A nanobody against the PB1 domain of IAA19

A tryptophan on a strand, just after a cluster of aspartates, marks this site on the PB1 domain of the auxin-responsive protein IAA19 from Arabidopsis thaliana. The binder is a 120-residue nanobody.

Target sequence: LGYVKVSMDGVPYLRKMDLGSSQGYDDLAFALDKLFGFRGIGVALKDGDNCEYVTIYEDKDGDWMLAGDVPWGMFLESCKRLRIMKRSD

Starting nanobody: QVQLQESGGGLVQAGGSLRLSCAASGRTDDTKYYAWFRQTPGKEREFVAAISSSGDRTLYADSVKGRLTISRGNAKNTVSLQMNVLKPDDTAVYYCAAIVKRFIKSTWYWGQGTQVTVSS

Modelled complex:
């Protein structure tokens, strides 16, 4: 099962999602938007420079990585959890 | 900075085998993954395979599973791609790549590429 915990900065609850049900980063972006009320998270995955949030994940080595920086299959194999992180201004 | 040099490309008959090598030099201690990509003219680079720096995790594109094998080479700081049962569709320039992580972003470093041509 590809279930992972997803947090969003400023939100007091965690969500879970099945990464195995997504077919790529486009699907992931849409799923994240649904989980947190369509707050522009999907746009952040595709164009993080123009968005309030950036989506990062913790991999199996304990390193935080930017979602989208690696091929989808590498992300699936390595992702332990996701964090929708508020950008610093 | 890591520097990458591919070798082992060439002409091979369909159904044949070829082993590619990638020699990594320079700064290699911060490399998280090594990978192979391939590219045909007019198309974007296609992911082929990746291996963690330690060698204990591997990943393959579905199109190459069971035919291509990525491994750490016998020589220090090398990565190999064993290519079996080659098809004309495997004809491409093959690039070695290294993923170096800085903060949350990854930086990709690329070799020059080595041509693989599979004849029928």
């Amino acid at each position: 099962l590809g279930y992972v915990k997803v947090s969003m900065d400023g939100v007091p609850y965690l969500r879970k999602m099945d990464l195995g049900s997504s077919q790529g980063y486009d699907d992931l972006a849409f799923a994240l938007d649904k989980l947190f009320g369509f707050r522009g998270i999907g746009v952040a995955l595709k164009d993080g420079d123009n968005c309030e949030y950036v989506t990062i994940y913790e991999d199996k080595d304990g390193d935080w990585m930017l979602a989208g920086d690696v091929p989808w299959g590498m992300f699936l194999e390595s992702c332990k959890r996701l964090r929708i992180m508020k950008r610093s201004d | 900075q890591v520097q990458l040099q591919e070798s082992g490309g060439g002409l091979v008959q369909a159904g044949g085998s070829l082993r590619l090598s990638c020699a990594a030099s320079g700064r290699t201690d911060d490399t998280k993954y090594y990978a192979w990509f391939r590219q045909t003219p007019g198309k974007e680079r296609e992911f082929v395979a990746a291996i963690s720096s330690s060698g204990d995790r591997t990943l393959y594109a579905d199109s190459v599973k069971g035919r291509l094998t990525i491994s750490r080479g016998n020589a220090k700081n090398t990565v190999s791609l064993q290519m079996n049962v080659l098809k004309p569709d495997d004809t491409a320039v093959y690039y070695c790549a290294a993923i170096v992580k800085r903060f949350i972003k990854s930086t990709w470093y690329w070799g020059q590429g080595t041509q693989v041509t599979v004849s029928s």

All structures and changes in binding described here are computed, not measured. Residues are numbered sequentially along each chain, not by an antibody scheme. Every edit is to the nanobody, and each variant is compared with the parent sequence, the best design up to that point.

The first variant changes arginine 57 to histidine in CDR2, where the arginine forms a salt bridge with target Asp61. It ranks better and becomes the parent sequence. His57 hydrogen bonds to Asp61 and rests against it and target Lys60. A compact polar ring may suit these mixed charges better than a long cation.

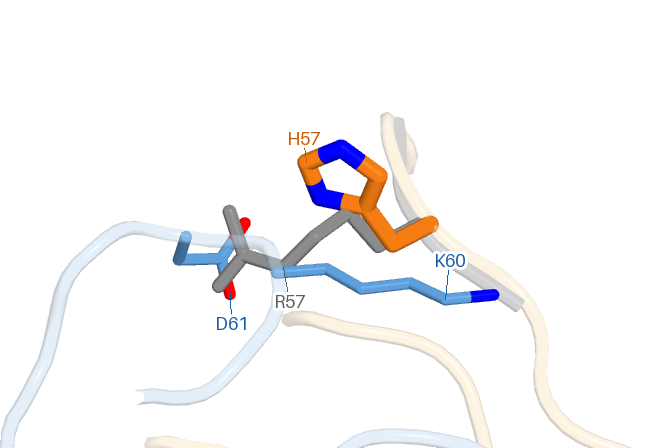
Arginine 57 (gray) to histidine (orange), with target Lys60 and Asp61 (blue) and the old binder laid onto the new pose. Each close-up shows one of several predicted models, with close polar atoms joined by dashes; the description keeps to bonds found in a majority of the models.

In CDR3, phenylalanine 103 to glycine removes a ring that only grazes target Trp64. The ranking is essentially unchanged, and the edit is not kept. Glycine is just as peripheral, so the ring probably contributes little.

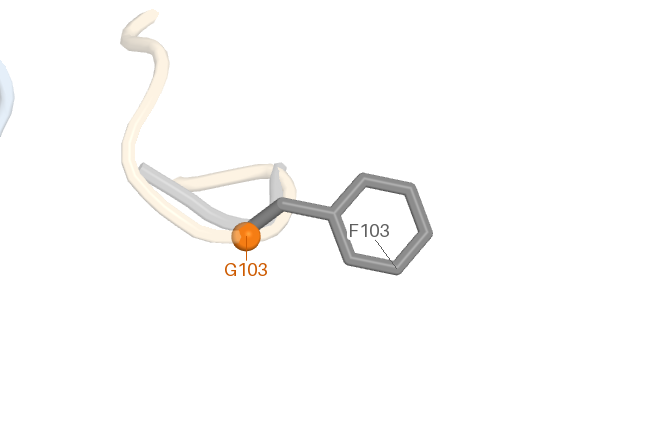
Phenylalanine 103 to glycine, with no target residue near enough to draw.

The next variant combines threonine 58 to aspartate, lysine 105 to valine and serine 106 to tyrosine. Thr58 in CDR2 has no steady partner. In CDR3, Lys105 pairs with target Asp49 and touches Leu66, while the Ser106 backbone hydrogen bonds to target Asp69. The calculation disfavors the set. The pose shifts, Val105 and Tyr106 settle around target Met65, and binder Tyr33 loses target Asp59 and Met74, which may outweigh the new packing.

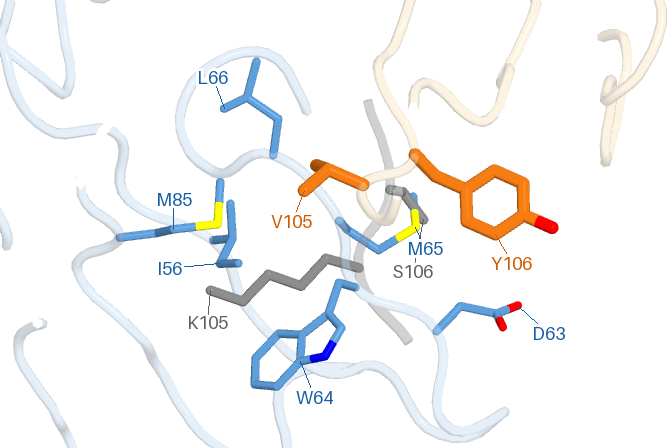
Lysine 105 to valine and serine 106 to tyrosine near target Ile56, Trp64, Met65 and Leu66, with the old binder laid onto the new pose.

Isoleucine 104 to tryptophan comes with lysine 105 to glutamine and serine 106 to tyrosine. Ile104 lies against target Ile56, Trp64, Met65 and Leu66, pairing backbone to backbone with Leu66. The result is a large predicted loss. Trp104 keeps much of the packing but not the backbone bond, Gln105 has no steady contact, and Tyr106 bonds to the Leu66 backbone. Added bulk may spoil the loop's fit, though no single edit can be blamed.

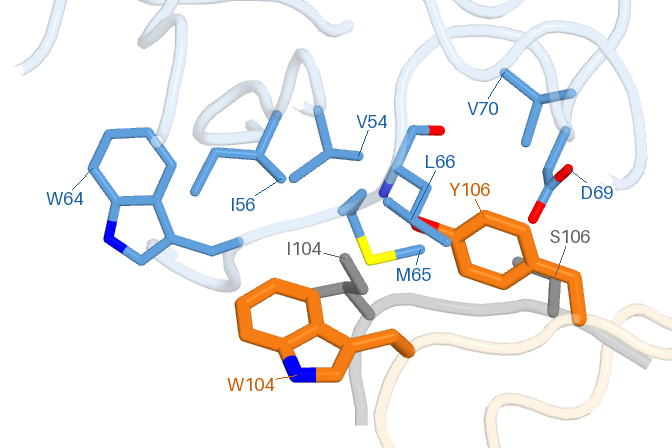
Isoleucine 104 to tryptophan and serine 106 to tyrosine, with target Ile56, Trp64, Leu66 and Asp69.

Tyrosine 33 to histidine alters a CDR1 residue that hydrogen bonds to target Asp59 and leans on Met74. This is predicted to weaken binding. Histidine only brushes those residues, apparently too short to engage them.

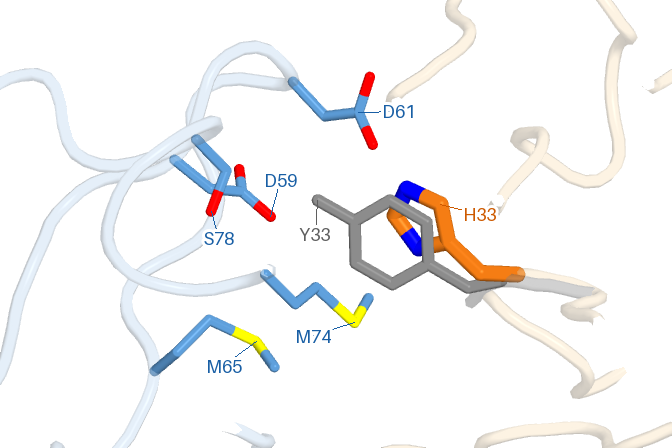
Tyrosine 33 to histidine, with target Asp59, Asp61 and Met74.

Serine 52 to arginine lengthens a CDR2 side chain that scarcely reaches target Asp61. The variant ranks far worse. Arg52 gains a salt bridge to Asp61, but binder Tyr33 loses its bond to target Asp59. Crowding may cost more than the charge pair returns.

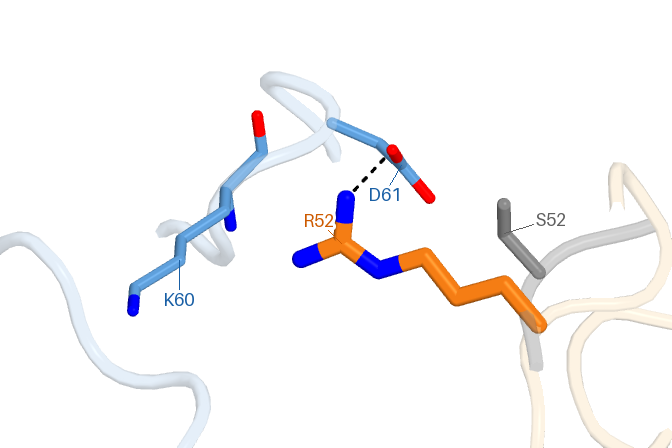
Serine 52 to arginine, with target Lys60 and Asp61.

Tryptophan 108 to histidine replaces a CDR3 ring that covers target Val70 and Pro71 and hydrogen bonds to the Asp69 backbone. It is predicted to destabilize the complex greatly. Histidine keeps the hydrogen bond but leaves Val70 and Pro71, and the pose shifts, suggesting that nonpolar packing matters here.

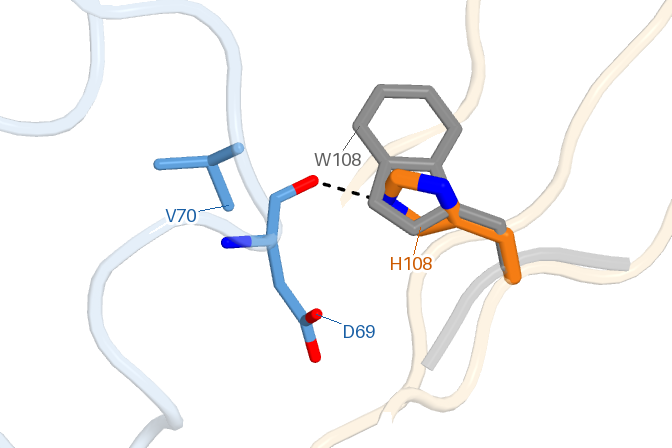
Tryptophan 108 to histidine near target Asp69 and Val70, with the old binder laid onto the new pose.

Tryptophan 108 to phenylalanine puts a different ring against the same target loop. This is a predicted gain and is carried forward. Phe108 gives up the hydrogen bond and stays on Val70 and Pro71. Read alongside histidine, it implies that the bond is dispensable and that this nonpolar patch prefers a hydrophobic ring.

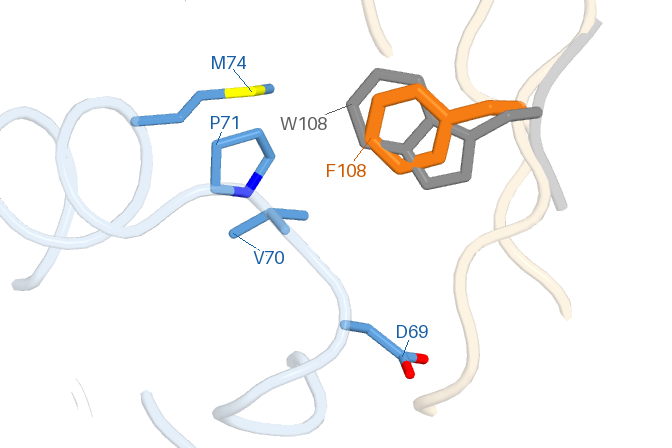
Tryptophan 108 to phenylalanine, with target Asp69, Val70, Pro71 and Met74.

Tyrosine 33 to phenylalanine removes the hydroxyl that bonds to target Asp59. The variant ranks worse. The ring still meets target Met74, so the missing hydrogen bond is the likely cause.

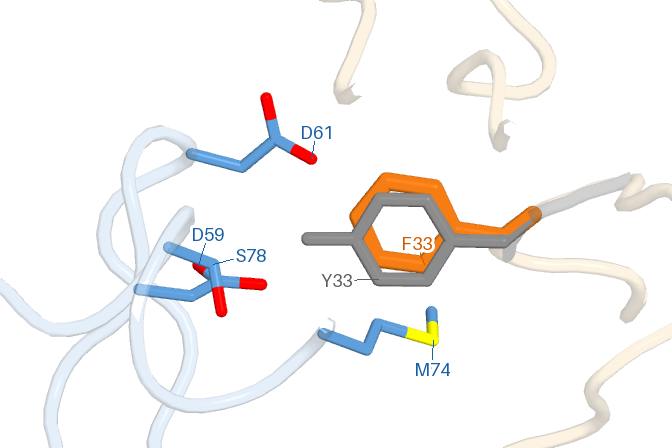
Tyrosine 33 to phenylalanine, with target Asp59 and Met74.

Serine 106 to arginine changes a residue that sits against target Asp69 and bonds to it through the backbone. The calculation strongly disfavors it. No reliable pose emerges, so contacts cannot explain the result, though room for a long side chain may be lacking.

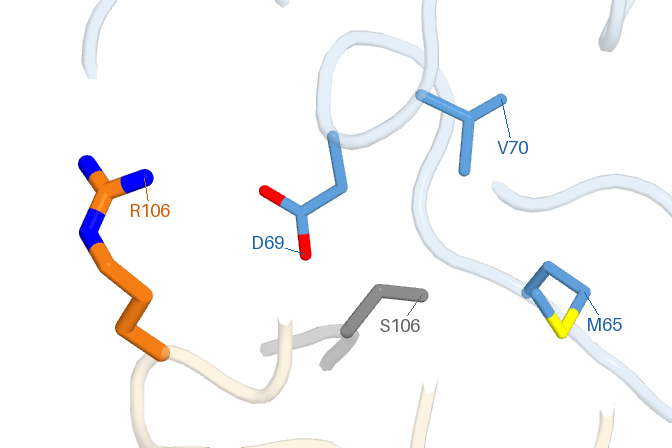
Serine 106 to arginine, laid onto the earlier design's pose, with target Met65, Asp69 and Val70.

Lysine 32 to leucine, leucine 59 to tyrosine and lysine 105 to arginine are tried together. Lys32 in CDR1 forms salt bridges with target Asp59, Asp61 and Asp63. Leu59 in CDR2 touches target Lys60, Met74, Glu77 and Ser78, and Lys105 touches target Leu66. The outcome is a predicted loss. Leu32 retains only target Met65, Tyr59 only Glu77 and Ser78, and Arg105 adds a salt bridge to target Asp69. Taking the cation from the acidic cluster is a plausible cost, but it is not isolated.

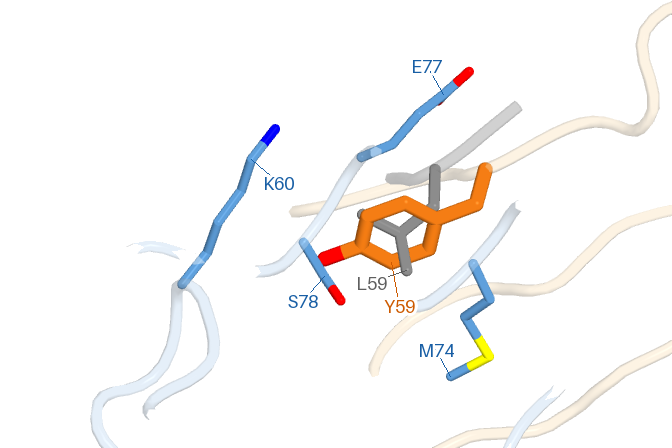
Leucine 59 to tyrosine, with target Lys60, Met74, Glu77 and Ser78.

Another variant joins serine 52 to aspartate, phenylalanine 103 to tyrosine and phenylalanine 108 to asparagine. The first two positions skim target Asp61 and Trp64, while Phe108 covers Val70 and Pro71. It ranks far worse. In a shifted pose, Tyr103 gains packing around Trp64, Asp52 hardly meets the target, and Asn108 bonds to the target's Asp69 backbone. The lost cover at 108 recalls histidine and may be part of the reason.

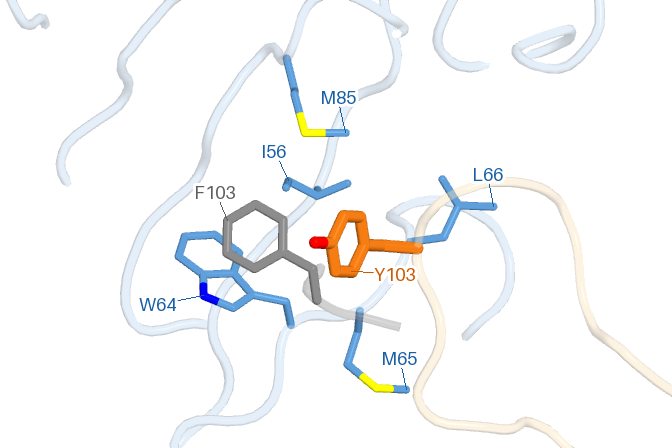
Phenylalanine 103 to tyrosine near target Ile56, Trp64, Met65 and Met85, with the old binder laid onto the new pose.

Aspartate 56 to glycine edits a CDR2 position without a lasting target contact. The calculation is indifferent, and the parent sequence stands. Glycine finds no partner either, although binder His57 adds a bond to the backbone of target Lys60.

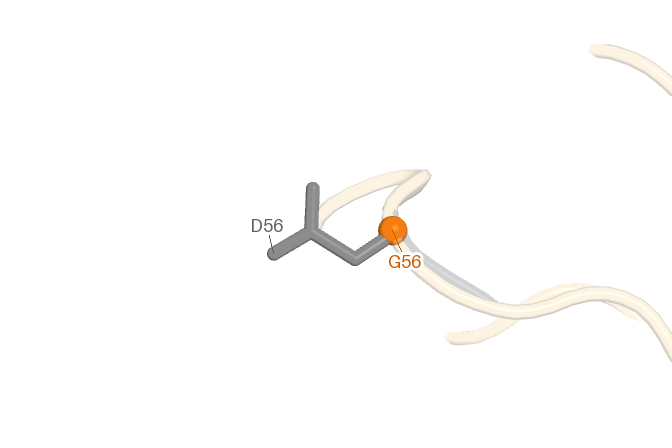
Aspartate 56 to glycine, with no target residue near enough to draw.

Lysine 32 to leucine, serine 52 to glycine and isoleucine 104 to aspartate together alter the contacts with the target's acidic cluster and its strand around Leu66. Binding is predicted to weaken sharply, and the nanobody cannot be placed with confidence. Lost salt bridges and a charge facing nonpolar side chains could both contribute.

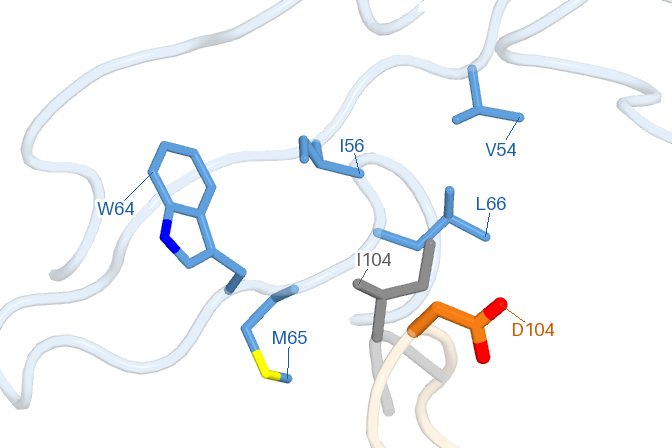
Isoleucine 104 to aspartate, with target Ile56, Trp64, Met65 and Leu66.

Lysine 32 to arginine exchanges the cation facing target Asp59, Asp61 and Asp63. The predicted loss is large. Arginine keeps the salt bridges, and binder Ser106 merely loses its packing against target Asp69, so the contacts do not account for a drop of this size.

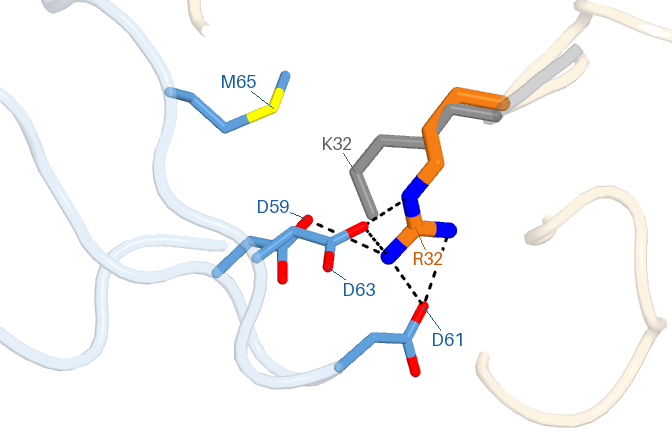
Lysine 32 to arginine, with target Asp59, Asp61, Asp63 and Met65.

Histidine 57 to phenylalanine swaps the ring that touches target Lys60 and bonds to Asp61. It is predicted to destabilize the complex. Phe57 only rests on Asp61, which suggests that this charged loop favors a ring able to hydrogen bond.

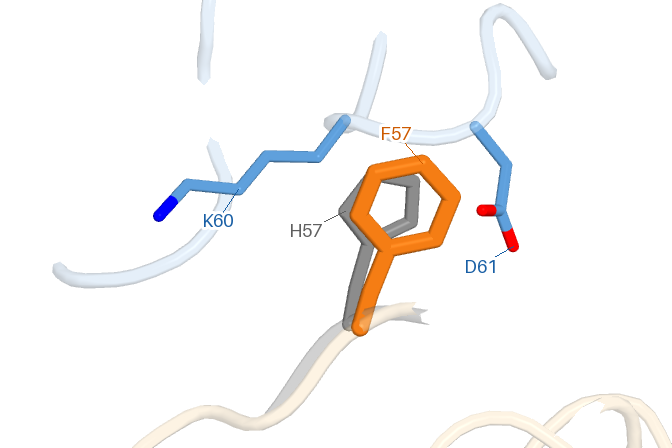
Histidine 57 to phenylalanine, with target Lys60 and Asp61.

Tyrosine 33 to arginine, serine 106 to glycine and phenylalanine 108 to glycine replace partners of target Asp59, Met74 and the loop from Asp69 to Pro71. The variant is heavily disfavored by the calculation and has no trustworthy pose. Removing both aromatic rings probably strips away too much packing, but the edits cannot be separated.

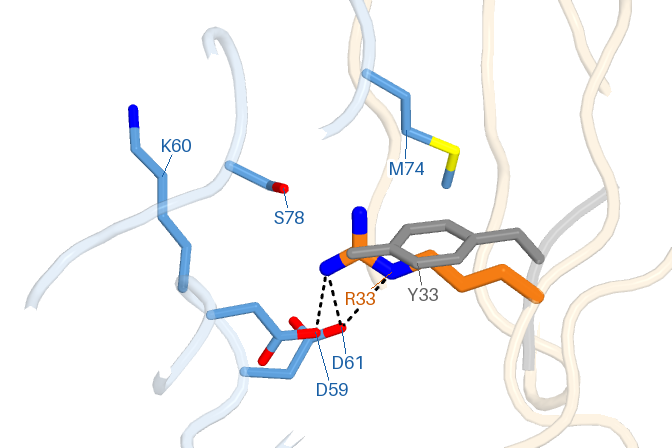
Tyrosine 33 to arginine, with target Asp59, Asp61 and Met74.

Lysine 101 to methionine changes a CDR3 residue that lies along target Asp63 and Met65 and bonds to the Trp64 backbone. The ranking holds level, and the edit is set aside. Met101 keeps only Met65, so the lysine's polar contacts appear replaceable.

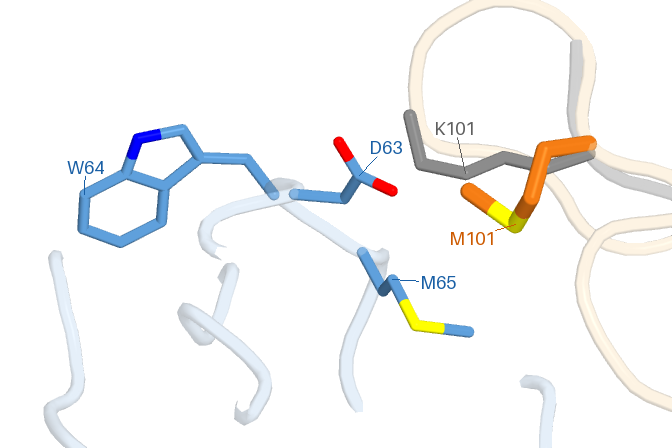
Lysine 101 to methionine, with target Asp63, Trp64 and Met65.

Glycine 55 to threonine is combined with lysine 105 to arginine and serine 106 to alanine. Gly55 in CDR2 has no steady partner, Lys105 touches target Leu66, and Ser106 meets target Asp69. The set is predicted to strengthen binding and is kept. Binder Thr55 and Ser52 now hydrogen bond to target Asp61, Arg105 forms a salt bridge with Asp69, and Ala106 preserves the backbone bond. The new polar contacts probably help, but no edit can be credited alone, and Arg105 also appears in a variant that ranks worse.

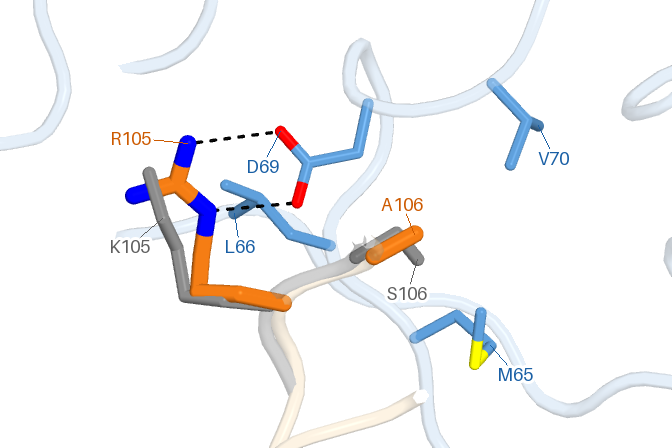
Lysine 105 to arginine and serine 106 to alanine, with target Met65, Leu66, Asp69 and Val70.

This variant is the best overall. Carrying Thr55, His57, Arg105, Ala106 and Phe108, it ranks far better than the start and has a confidently predicted interface.

Final nanobody: QVQLQESGGGLVQAGGSLRLSCAASGRTDDTKYYAWFRQTPGKEREFVAAISSSTDHTLYADSVKGRLTISRGNAKNTVSLQMNVLKPDDTAVYYCAAIVKRFIRATFYWGQGTQVTVSS

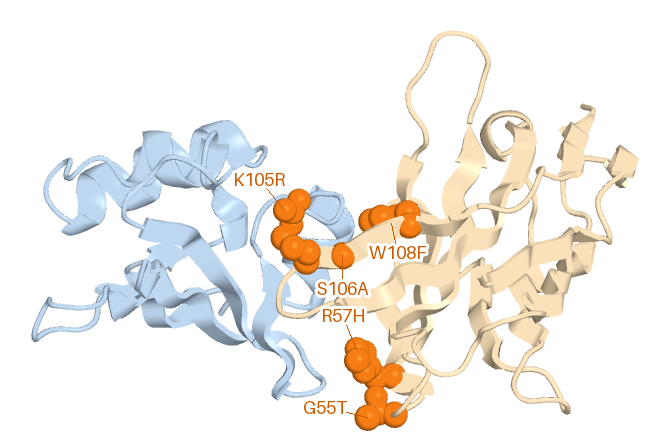
The final complex, with the target pale blue, the binder pale orange and side chains that differ from the start as orange spheres.

At the target's acidic cluster of Asp59, Asp61 and Asp63, the predictions favor lysine at binder position 32, tyrosine with its hydroxyl at 33 and histidine at 57, with small hydroxyl side chains at 52 and 55 in the best design. Positive charge alone is not enough, since arginine ranks below the retained residue at 32, 52 and 57.

On the target's nonpolar surface, they favor phenylalanine at binder position 108 over Val70 and Pro71. The best design also keeps Ile104 paired with target Leu66, framework Phe37 and Phe47 against target Pro71, and Leu59 against the target helix. Beside target Asp69, position 106 seems best kept small, and arginine is accommodated at 105. Binder positions 56, 101 and 103 each tolerate the single edit tried. The predictions argue against polar residues at 108, bulk at 52 or 106, and new contacts that come at the expense of those made by Tyr33.